Mutations in an antibody Fv designed against ThiS

Target, the sulfur carrier protein ThiS from Corynebacterium: MKYTLNGEPRTAAGSVTVADVLEEHTGDAAPKGVAVAVNGEVVPASDWSRVIAEGDGLDILIAVQGG

Starting Fv, numbered sequentially along each chain: VH: EVQLVESGGGLVQPGGSLRLSCAASGFTSGIYYMNWVRQAPGKGLEWVGEIRAEFAGGTTHYAESVKGRFTISRDDSKNSLYLQMNSLKTEDTAVYYCARMSFYFLGPGYYVYTFDPWGQGTTVTVSS VL: DIVMTQTPLSLSVTPGQPASISCKSSQSLLSSKGYTALNWVLQKPGQSPQRLIYEVSNRHSGVPDRFSGSGSGTDFTLKISRVEAEDVGVYYCMQILELPTFGQGTKLEIK

Predicted complex (target, then binder):
Amino acid sequence: MKYTLNGEPRTAAGSVTVADVLEEHTGDAAPKGVAVAVNGEVVPASDWSRVIAEGDGLDILIAVQGG
Amino acid sequence: EVQLVESGGGLVQPGGSLRLSCAASGFTSGIYYMNWVRQAPGKGLEWVGEIRAEFAGGTTHYAESVKGRFTISRDDSKNSLYLQMNSLKTEDTAVYYCARMSFYFLGPGYYVYTFDPWGQGTTVTVSS
Amino acid sequence: DIVMTQTPLSLSVTPGQPASISCKSSQSLLSSKGYTALNWVLQKPGQSPQRLIYEVSNRHSGVPDRFSGSGSGTDFTLKISRVEAEDVGVYYCMQILELPTFGQGTKLEIK
Repeated sequence: MKYTLNGEPRTAAGSVTVADVLEEHTGDAAPKGVAVAVNGEVVPASDWSRVIAEGDGLDILIAVQGG
Repeated sequence: EVQLVESGGGLVQPGGSLRLSCAASGFTSGIYYMNWVRQAPGKGLEWVGEIRAEFAGGTTHYAESVKGRFTISRDDSKNSLYLQMNSLKTEDTAVYYCARMSFYFLGPGYYVYTFDPWGQGTTVTVSS
Repeated sequence: DIVMTQTPLSLSVTPGQPASISCKSSQSLLSSKGYTALNWVLQKPGQSPQRLIYEVSNRHSGVPDRFSGSGSGTDFTLKISRVEAEDVGVYYCMQILELPTFGQGTKLEIK
């Protein structure tokens, strides 16, 4: 199954959720200070069990610590 | 297609004001940090400032050269970014680009960002 | 602010020959989290800037593998193994450790 993450191609062996992708890249299935969009539409944390479909564009955005 | 389009540039006298716009399409701009970068004629790139995403507090930060004179804002209902430029000086003459911050993952908890995409730019000329 | 210094500022290369661009930062770009906050940006003639390389050595999607980045700490290099006509433009290094700053740019031309 193929999707994009922040504009870069990714392949998963089977069904994955938004939470699964978040855990892979942040180390936490429910991270704080993160926003997610699928195909340009915001997906709130309550909906991160959503399954990624073939060809979906996933964006993960992280709050940068700063001054 | 993910795009940024700047507008509002023009000729203005020193001490004047100008408001630039950046229209985003193909993505929800409100969840991204957005930036302004400028390029004086024949010169290199200079970062102007940022506005952080709403989920990250929506704060703004500016280069010292423009602090107190320029204000970045956004209107997420219009998917747009703005740069209000006051007390303009001749050294503010430049092409102004808006740019989106994008994250790239290298491993768990290991990421960097770049600017992508950049807009086409809009030209501001500050001259008597 | 972190000062980024590029050398050379201009480079004229015969097609098919290699090119090398140096970038030095006024302080280490190694973050406390272990990544190095150095990117490369290309501006082709008459165009807006575009992404090229992130975190020292990682090519963005669509960037040919003749482009390579290396370095650590304060010293970084961008290399093009065989320059092609489409590679002309101005190359900027950019630090993202704190408020972004750019090198002055290196203009690459074909002889």

All structures were predicted, and the effect of each mutation was inferred from those predictions rather than measured.

Step 1. With H:F55W/H:F105D, the binder was predicted to hold the target far less firmly (H: and L: mark the binder's heavy and light chains; target residues have no prefix). In the parent, H:Phe55 lay against Gly33 to Ala35 and Leu61 to Ala63, and H:Phe105 against Leu5, His25, Ile60 and Ile62. The variant could not be placed reliably. A bulkier ring may have crowded the first patch, or a carboxylate may have been costly to bury in the second. The starting design remained the parent.

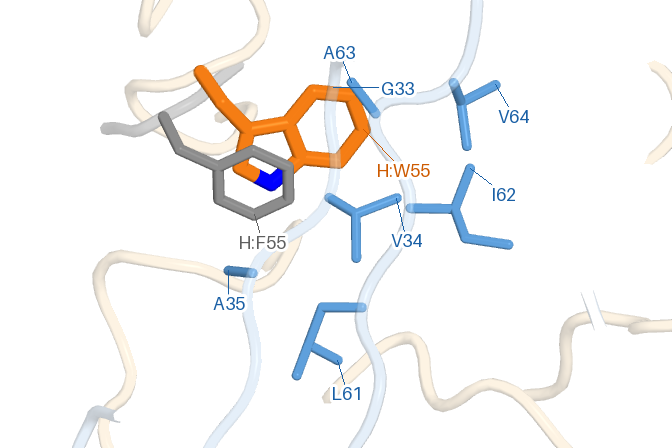
H:F55W overlaid on the parent's pose near Gly33 to Ala35 and Leu61 to Val64, with the old side chain gray, the new one orange and target residues blue. Dashes in these pictures mark polar contacts in a single prediction; the text counts only contacts that most of the models share.

Step 2. Once H:Y32N was introduced, predicted binding weakened sharply. H:Tyr32, in CDR-H1, had hydrogen-bonded to Asp59 while resting against both Asp59 and Leu61, and the variant had no dependable binding position. Asparagine can also form hydrogen bonds, but it probably lacked the reach and the broad ring surface needed here. The tyrosine was kept.

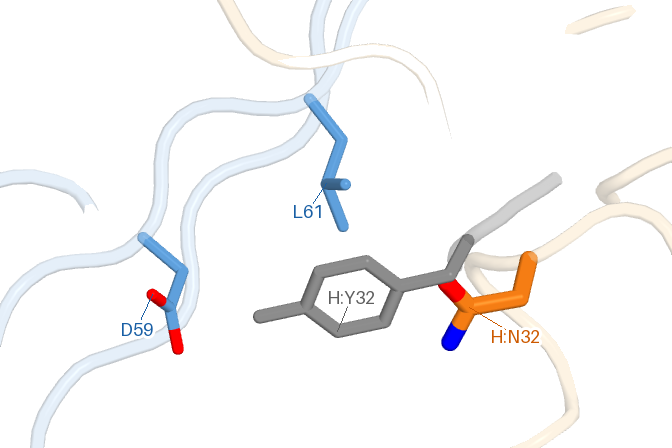
H:Y32N beside Asp59 and Leu61.

Step 3. H:V112T/L:L99F improved predicted binding. In CDR-L3, L:Leu99 had made no consistent contact, whereas L:Phe99 lay against Gly66 and Gly67 at the target's C terminus. Glycines leave their backbone exposed, which suits a flat ring. That was a plausible source of the gain, though H:Thr112, which like the valine had no stable contact, could have helped by shaping CDR-H3. The double mutant became the parent.

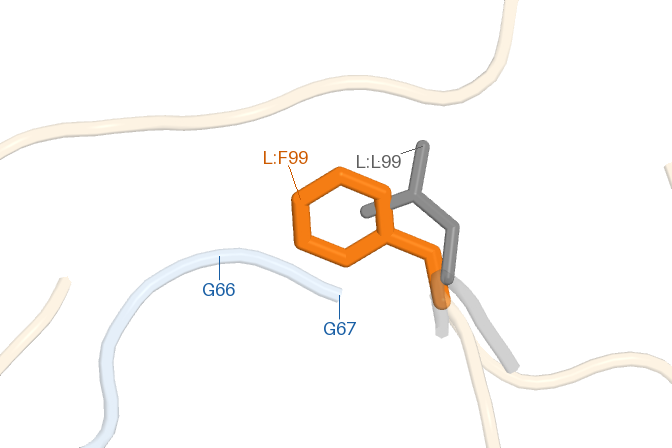
L:L99F beside Gly66 and Gly67.

Step 4. Versus the parent, H:I31A/H:R52Q/H:Y110P was predicted to be about as good a binder. H:Ile31 had packed against Val42 and Leu61, which alanine only grazed. H:Arg52 had hydrogen-bonded to the Val64 backbone, while glutamine hardly reached that residue. Neither H:Tyr110 nor H:Pro110 engaged the target steadily. The lost contacts seemed dispensable, unless the mutations offset one another. None was carried forward.

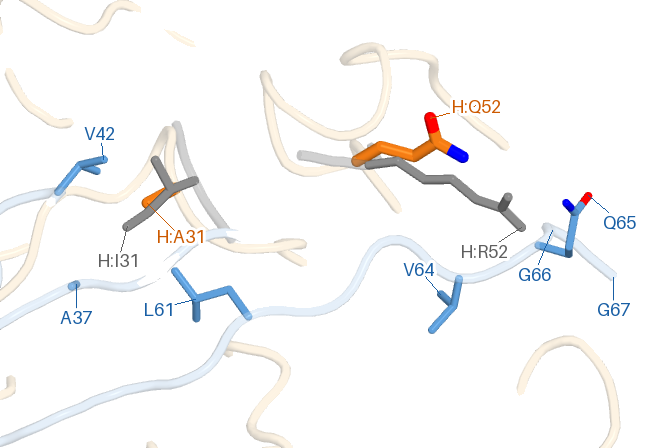
H:I31A/H:R52Q with Ala37, Val42, Leu61 and Val64 to Gly67.

Step 5. When H:F55I was put into the binder, predicted affinity fell. The isoleucine in CDR-H2 still covered Gly33 to Ala35 but no longer Leu61 to Ala63. Nearby, H:Ile31 and H:Tyr32 lost their packing against Leu61, while H:Ile31 picked up Ala37 and H:Tyr33 picked up Leu61. The phenyl ring apparently bridged two target segments that a smaller, branched side chain could not span. H:Phe55 stayed.

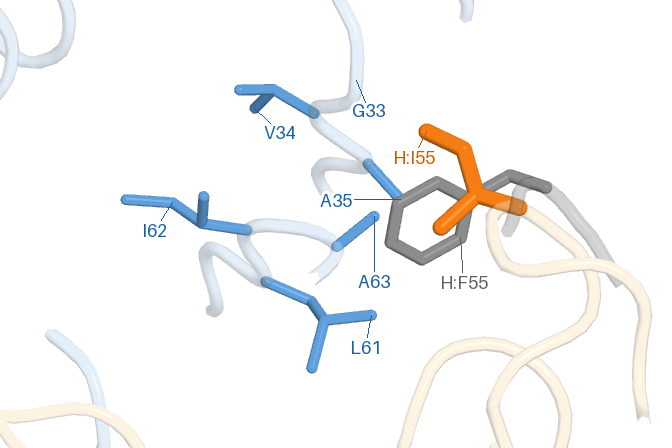
H:F55I with Gly33 to Ala35 and Leu61 to Ala63.

Step 6. With H:S102M, the modelled binder held the target more firmly. H:Ser102, in CDR-H3, had no lasting contact, but methionine reached Asn6 and packed against it. The long, flexible side chain probably filled space that serine left empty, outweighing the loss of packing between H:Tyr32 and Asp59. This variant became the parent.

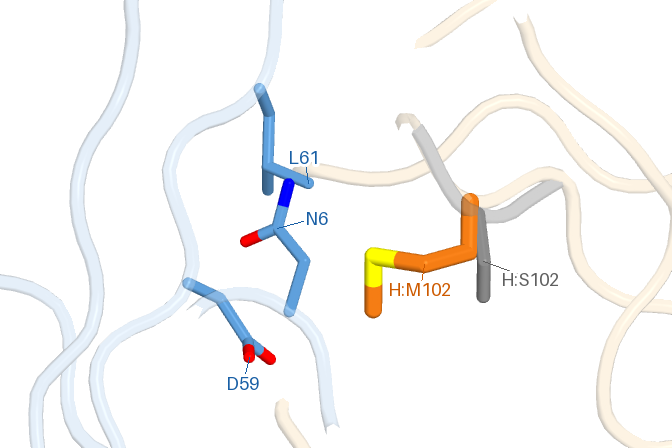
H:S102M with Asn6, Asp59 and Leu61.

Step 7. On introducing H:Y32R/H:Y110L/L:S61D, computed binding became much weaker. No trustworthy complex emerged, so only the old contacts offered clues. H:Tyr32 had bonded to Asp59 and leaned on Leu61, H:Tyr110 had brushed His25, and L:Ser61 had just reached Gly7, Glu8 and Pro9. Losing the tyrosine at H:32 was a likely cause, given step 2, and an aspartate near Glu8 may have added repulsion. All three mutations were dropped.

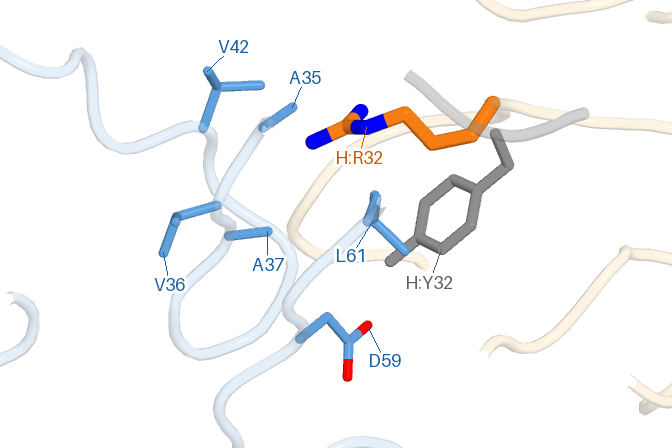
H:Y32R overlaid on the parent's pose, with Ala35 to Ala37, Val42, Asp59 and Leu61.

Step 8. H:R52E/H:A53G/H:G107S had essentially no effect on predicted binding. Glutamate gave up the hydrogen bond from H:Arg52 to the Val64 backbone, and H:Thr28 stopped packing against Val42. Position H:53 had no stable contact either way, and H:107 remained at the fringe of His25. As in step 4, the arginine looked replaceable, perhaps because H:Tyr33 also bonded to the Val64 backbone. The parent was unchanged.

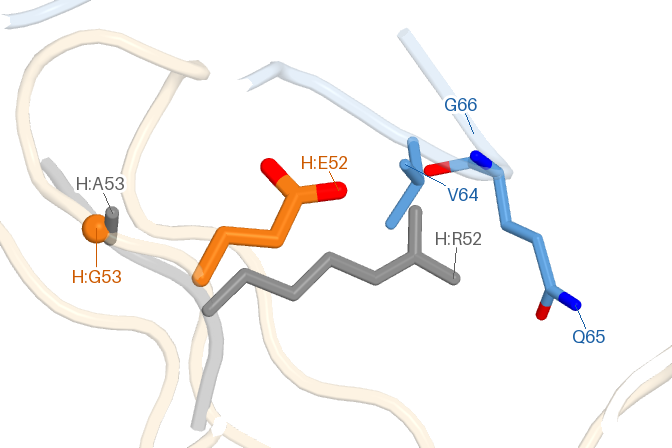
H:R52E/H:A53G near Val64, Gln65 and Gly66.

Step 9. Against the parent, H:Y33K was predicted to be much the weaker binder. H:Tyr33 had packed against Ala63 and Val64 and hydrogen-bonded to the Val64 backbone. Lysine made only glancing contact with Val64 and Gly67, and the salt bridge from L:Arg51 to Glu8 also disappeared. A flexible, charged side chain was presumably a poor substitute for a ring and hydroxyl on this nonpolar stretch. The mutation was discarded.

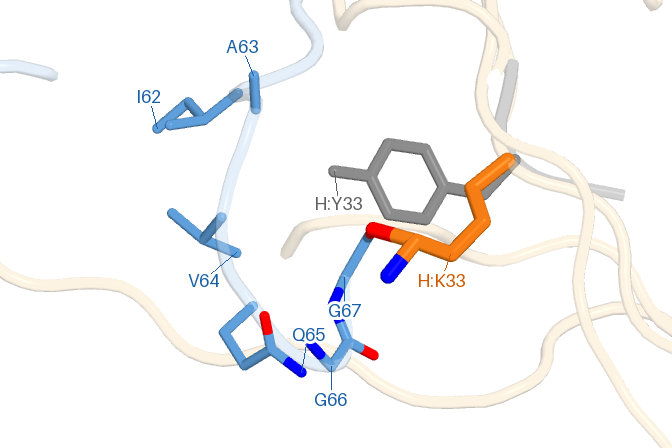
H:Y33K alongside Ile62 to Gly67.

Step 10. When H:I31A/L:A37G/L:H60F went into the binder, computed affinity rose. The mutated residues' own contacts did not explain it: H:Ala31 only skimmed Val42 and Leu61, where isoleucine had packed, L:37 still had no steady contact, and L:Phe60 grazed Glu8 as histidine had. Elsewhere, H:Tyr32 and H:Met102 gained packing against Asp59 and L:Ser61 gained a hydrogen bond to Glu8, while H:Thr28 lost Val42. The interface may have settled into a better fit, though no single mutation could be credited. All three passed into the parent.

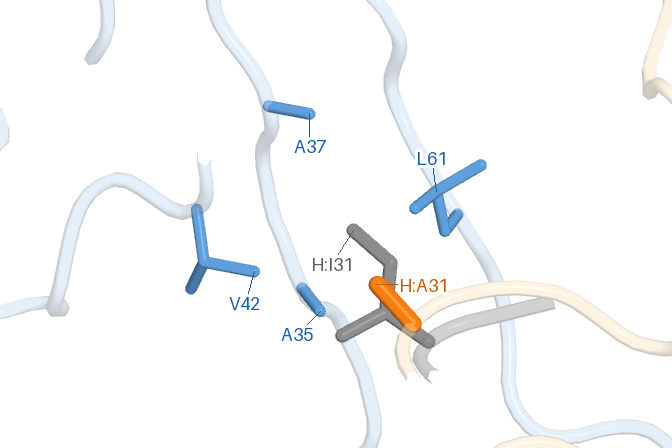
H:I31A with Ala35, Ala37, Val42 and Leu61.

Step 11. With H:M102R/L:E98T, the binder's predicted hold on the target was far looser. H:Met102 had packed against Asn6 and Asp59. Arginine kept the Asn6 packing and added a hydrogen bond to its backbone and a salt bridge to Asp59, while L:Ser61 lost a hydrogen bond to Glu8. Position L:98 stayed in marginal contact with Gly67. These contacts did not account for so large a drop. Burying arginine's charge may have cost more than its bonds repaid, but the light-chain mutation could also have contributed. Neither was kept.

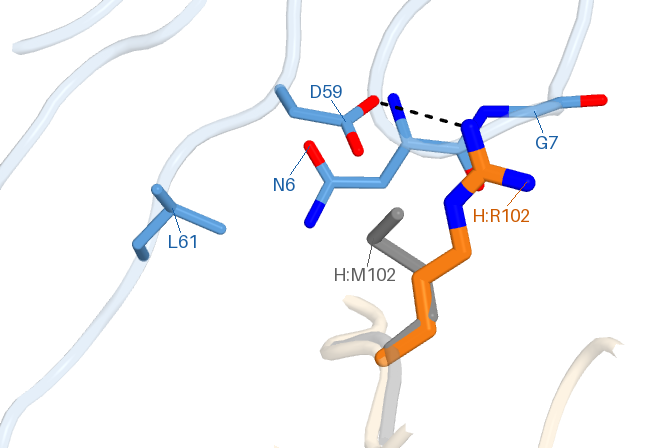
H:M102R with Asn6, Gly7, Asp59 and Leu61.

Step 12. After H:G26F was introduced, predicted binding stayed about the same. Glycine and phenylalanine alike made only slight contact with Asn39 and Gly40. At this edge of CDR-H1, the added ring apparently found no surface to cover. The parent retained its glycine.

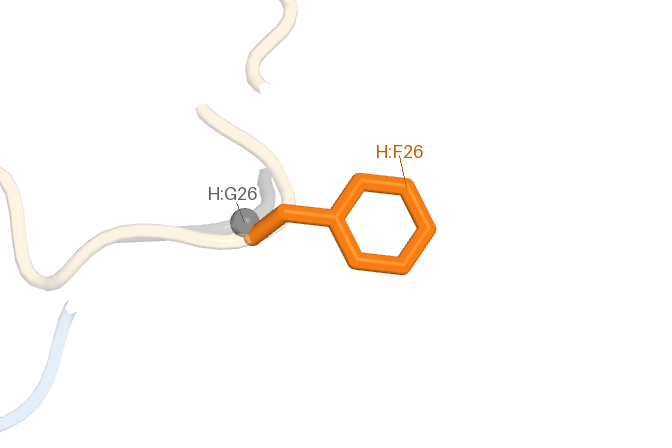
H:G26F, with no target residue near enough to be drawn.

Step 13. H:F105M weakened predicted binding. Methionine preserved the CDR-H3 contacts with His25, Ile60 and Ile62 but not the one with Leu5. H:Phe55 also lost Gly33, and L:Ser61 lost a hydrogen bond to Glu8. Being hydrophobic seemed insufficient here, and the broad, rigid ring probably filled the site more completely. H:Phe105 was kept.

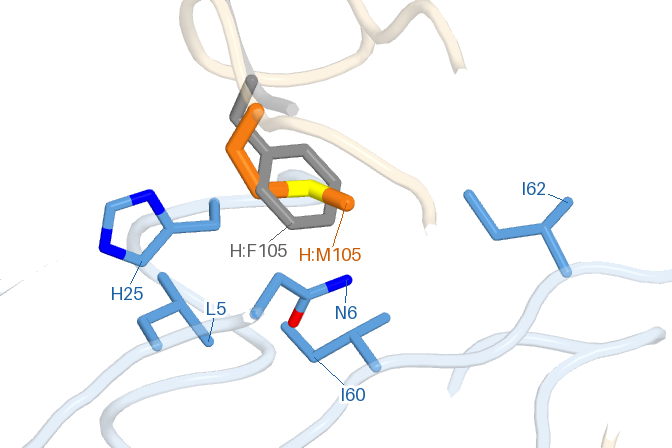
H:F105M among Leu5, Asn6, His25, Ile60 and Ile62.

Step 14. Compared with the parent, H:R52E/H:F103L/L:V56A was modelled as the weaker binder. H:Leu103 kept the backbone hydrogen bond to Asn6 and the packing against Ile62, but lost phenylalanine's contacts with Leu61 and Val64. H:Glu52 again forfeited the bond to Val64, L:56 had no consistent contact before or after, and L:Ser61 lost a hydrogen bond to Glu8. Since H:R52E had been tolerated in step 8, the missing ring was the likeliest cause, although it was not tested alone. The parent stood.

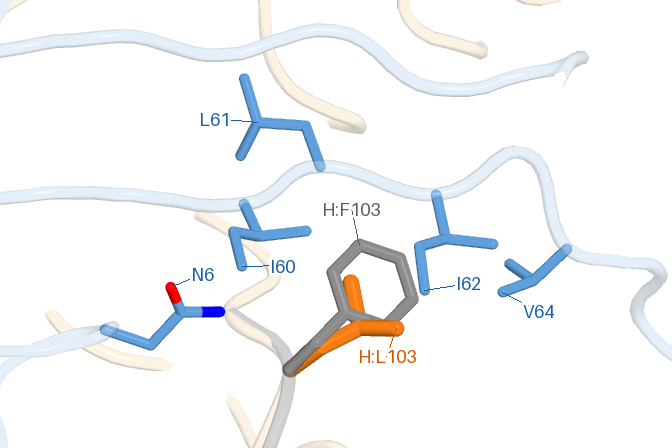
H:F103L with Asn6, Ile60 to Ile62 and Val64.

Step 15. When H:A31I/H:M102S was put in, restoring two starting residues, predicted affinity fell steeply. Isoleucine packed against Ala35, Val42 and Leu61, where alanine had made little contact, but serine lost methionine's hold on Asn6 and Asp59. The backbone-to-backbone hydrogen bond between H:Thr28 and Gly40 also went. Step 6 suggested that removing methionine explained at least part of the fall, and the larger residue at H:31 may have displaced CDR-H1. Both reversions were rejected.

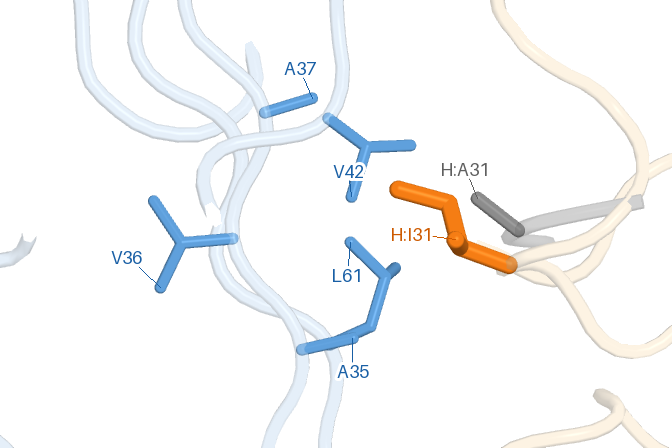
H:A31I with Ala35 to Ala37, Val42 and Leu61.

The best design was the one from step 10, carrying H:I31A/H:S102M/H:V112T/L:A37G/L:H60F/L:L99F. Its interface was modelled with confidence, and it was predicted to bind far better than the start.

Its sequence: VH: EVQLVESGGGLVQPGGSLRLSCAASGFTSGAYYMNWVRQAPGKGLEWVGEIRAEFAGGTTHYAESVKGRFTISRDDSKNSLYLQMNSLKTEDTAVYYCARMMFYFLGPGYYTYTFDPWGQGTTVTVSS VL: DIVMTQTPLSLSVTPGQPASISCKSSQSLLSSKGYTGLNWVLQKPGQSPQRLIYEVSNRFSGVPDRFSGSGSGTDFTLKISRVEAEDVGVYYCMQILEFPTFGQGTKLEIK

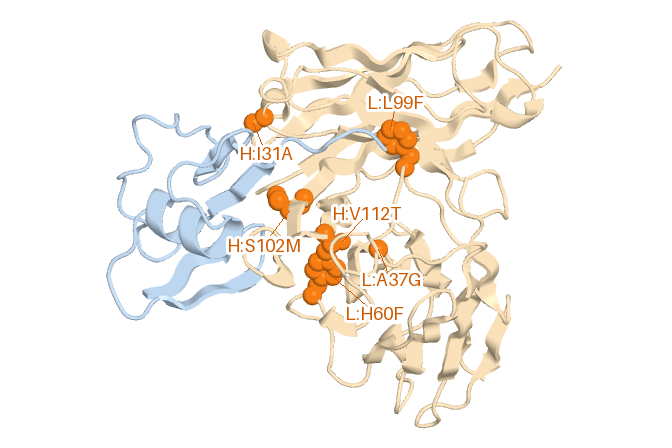
The whole final complex, with the target pale blue, the binder pale orange and side chains that differ from the start as orange spheres.

Overall, the predictions favored aromatic side chains around the target's Asp59 to Ile62 strand and the tail beyond it. H:Phe55 bridged that region to Gly33 through Ala35, H:Phe103 covered Leu61, Ile62 and Val64, and H:Phe105 sat among Leu5, His25, Ile60 and Ile62. Tyrosines at H:32 and H:33 combined packing with hydrogen bonds to Asp59 and the Val64 backbone. A long, uncharged methionine at H:102 was preferred over serine against Asn6 and Asp59. On the light chain, L:Arg51 and L:Ser61 supplied polar partners for Glu8. A ring at L:99 beside the terminal glycines and a small residue at H:31 were also favored, though only in combination with other mutations.

The predictions argued against trading the central rings for smaller, aliphatic or charged side chains, and against assuming that a new salt bridge to Asp59 would ensure a gain. Position H:52 appeared tolerant of substitution, and extra bulk at H:26 brought no expected benefit.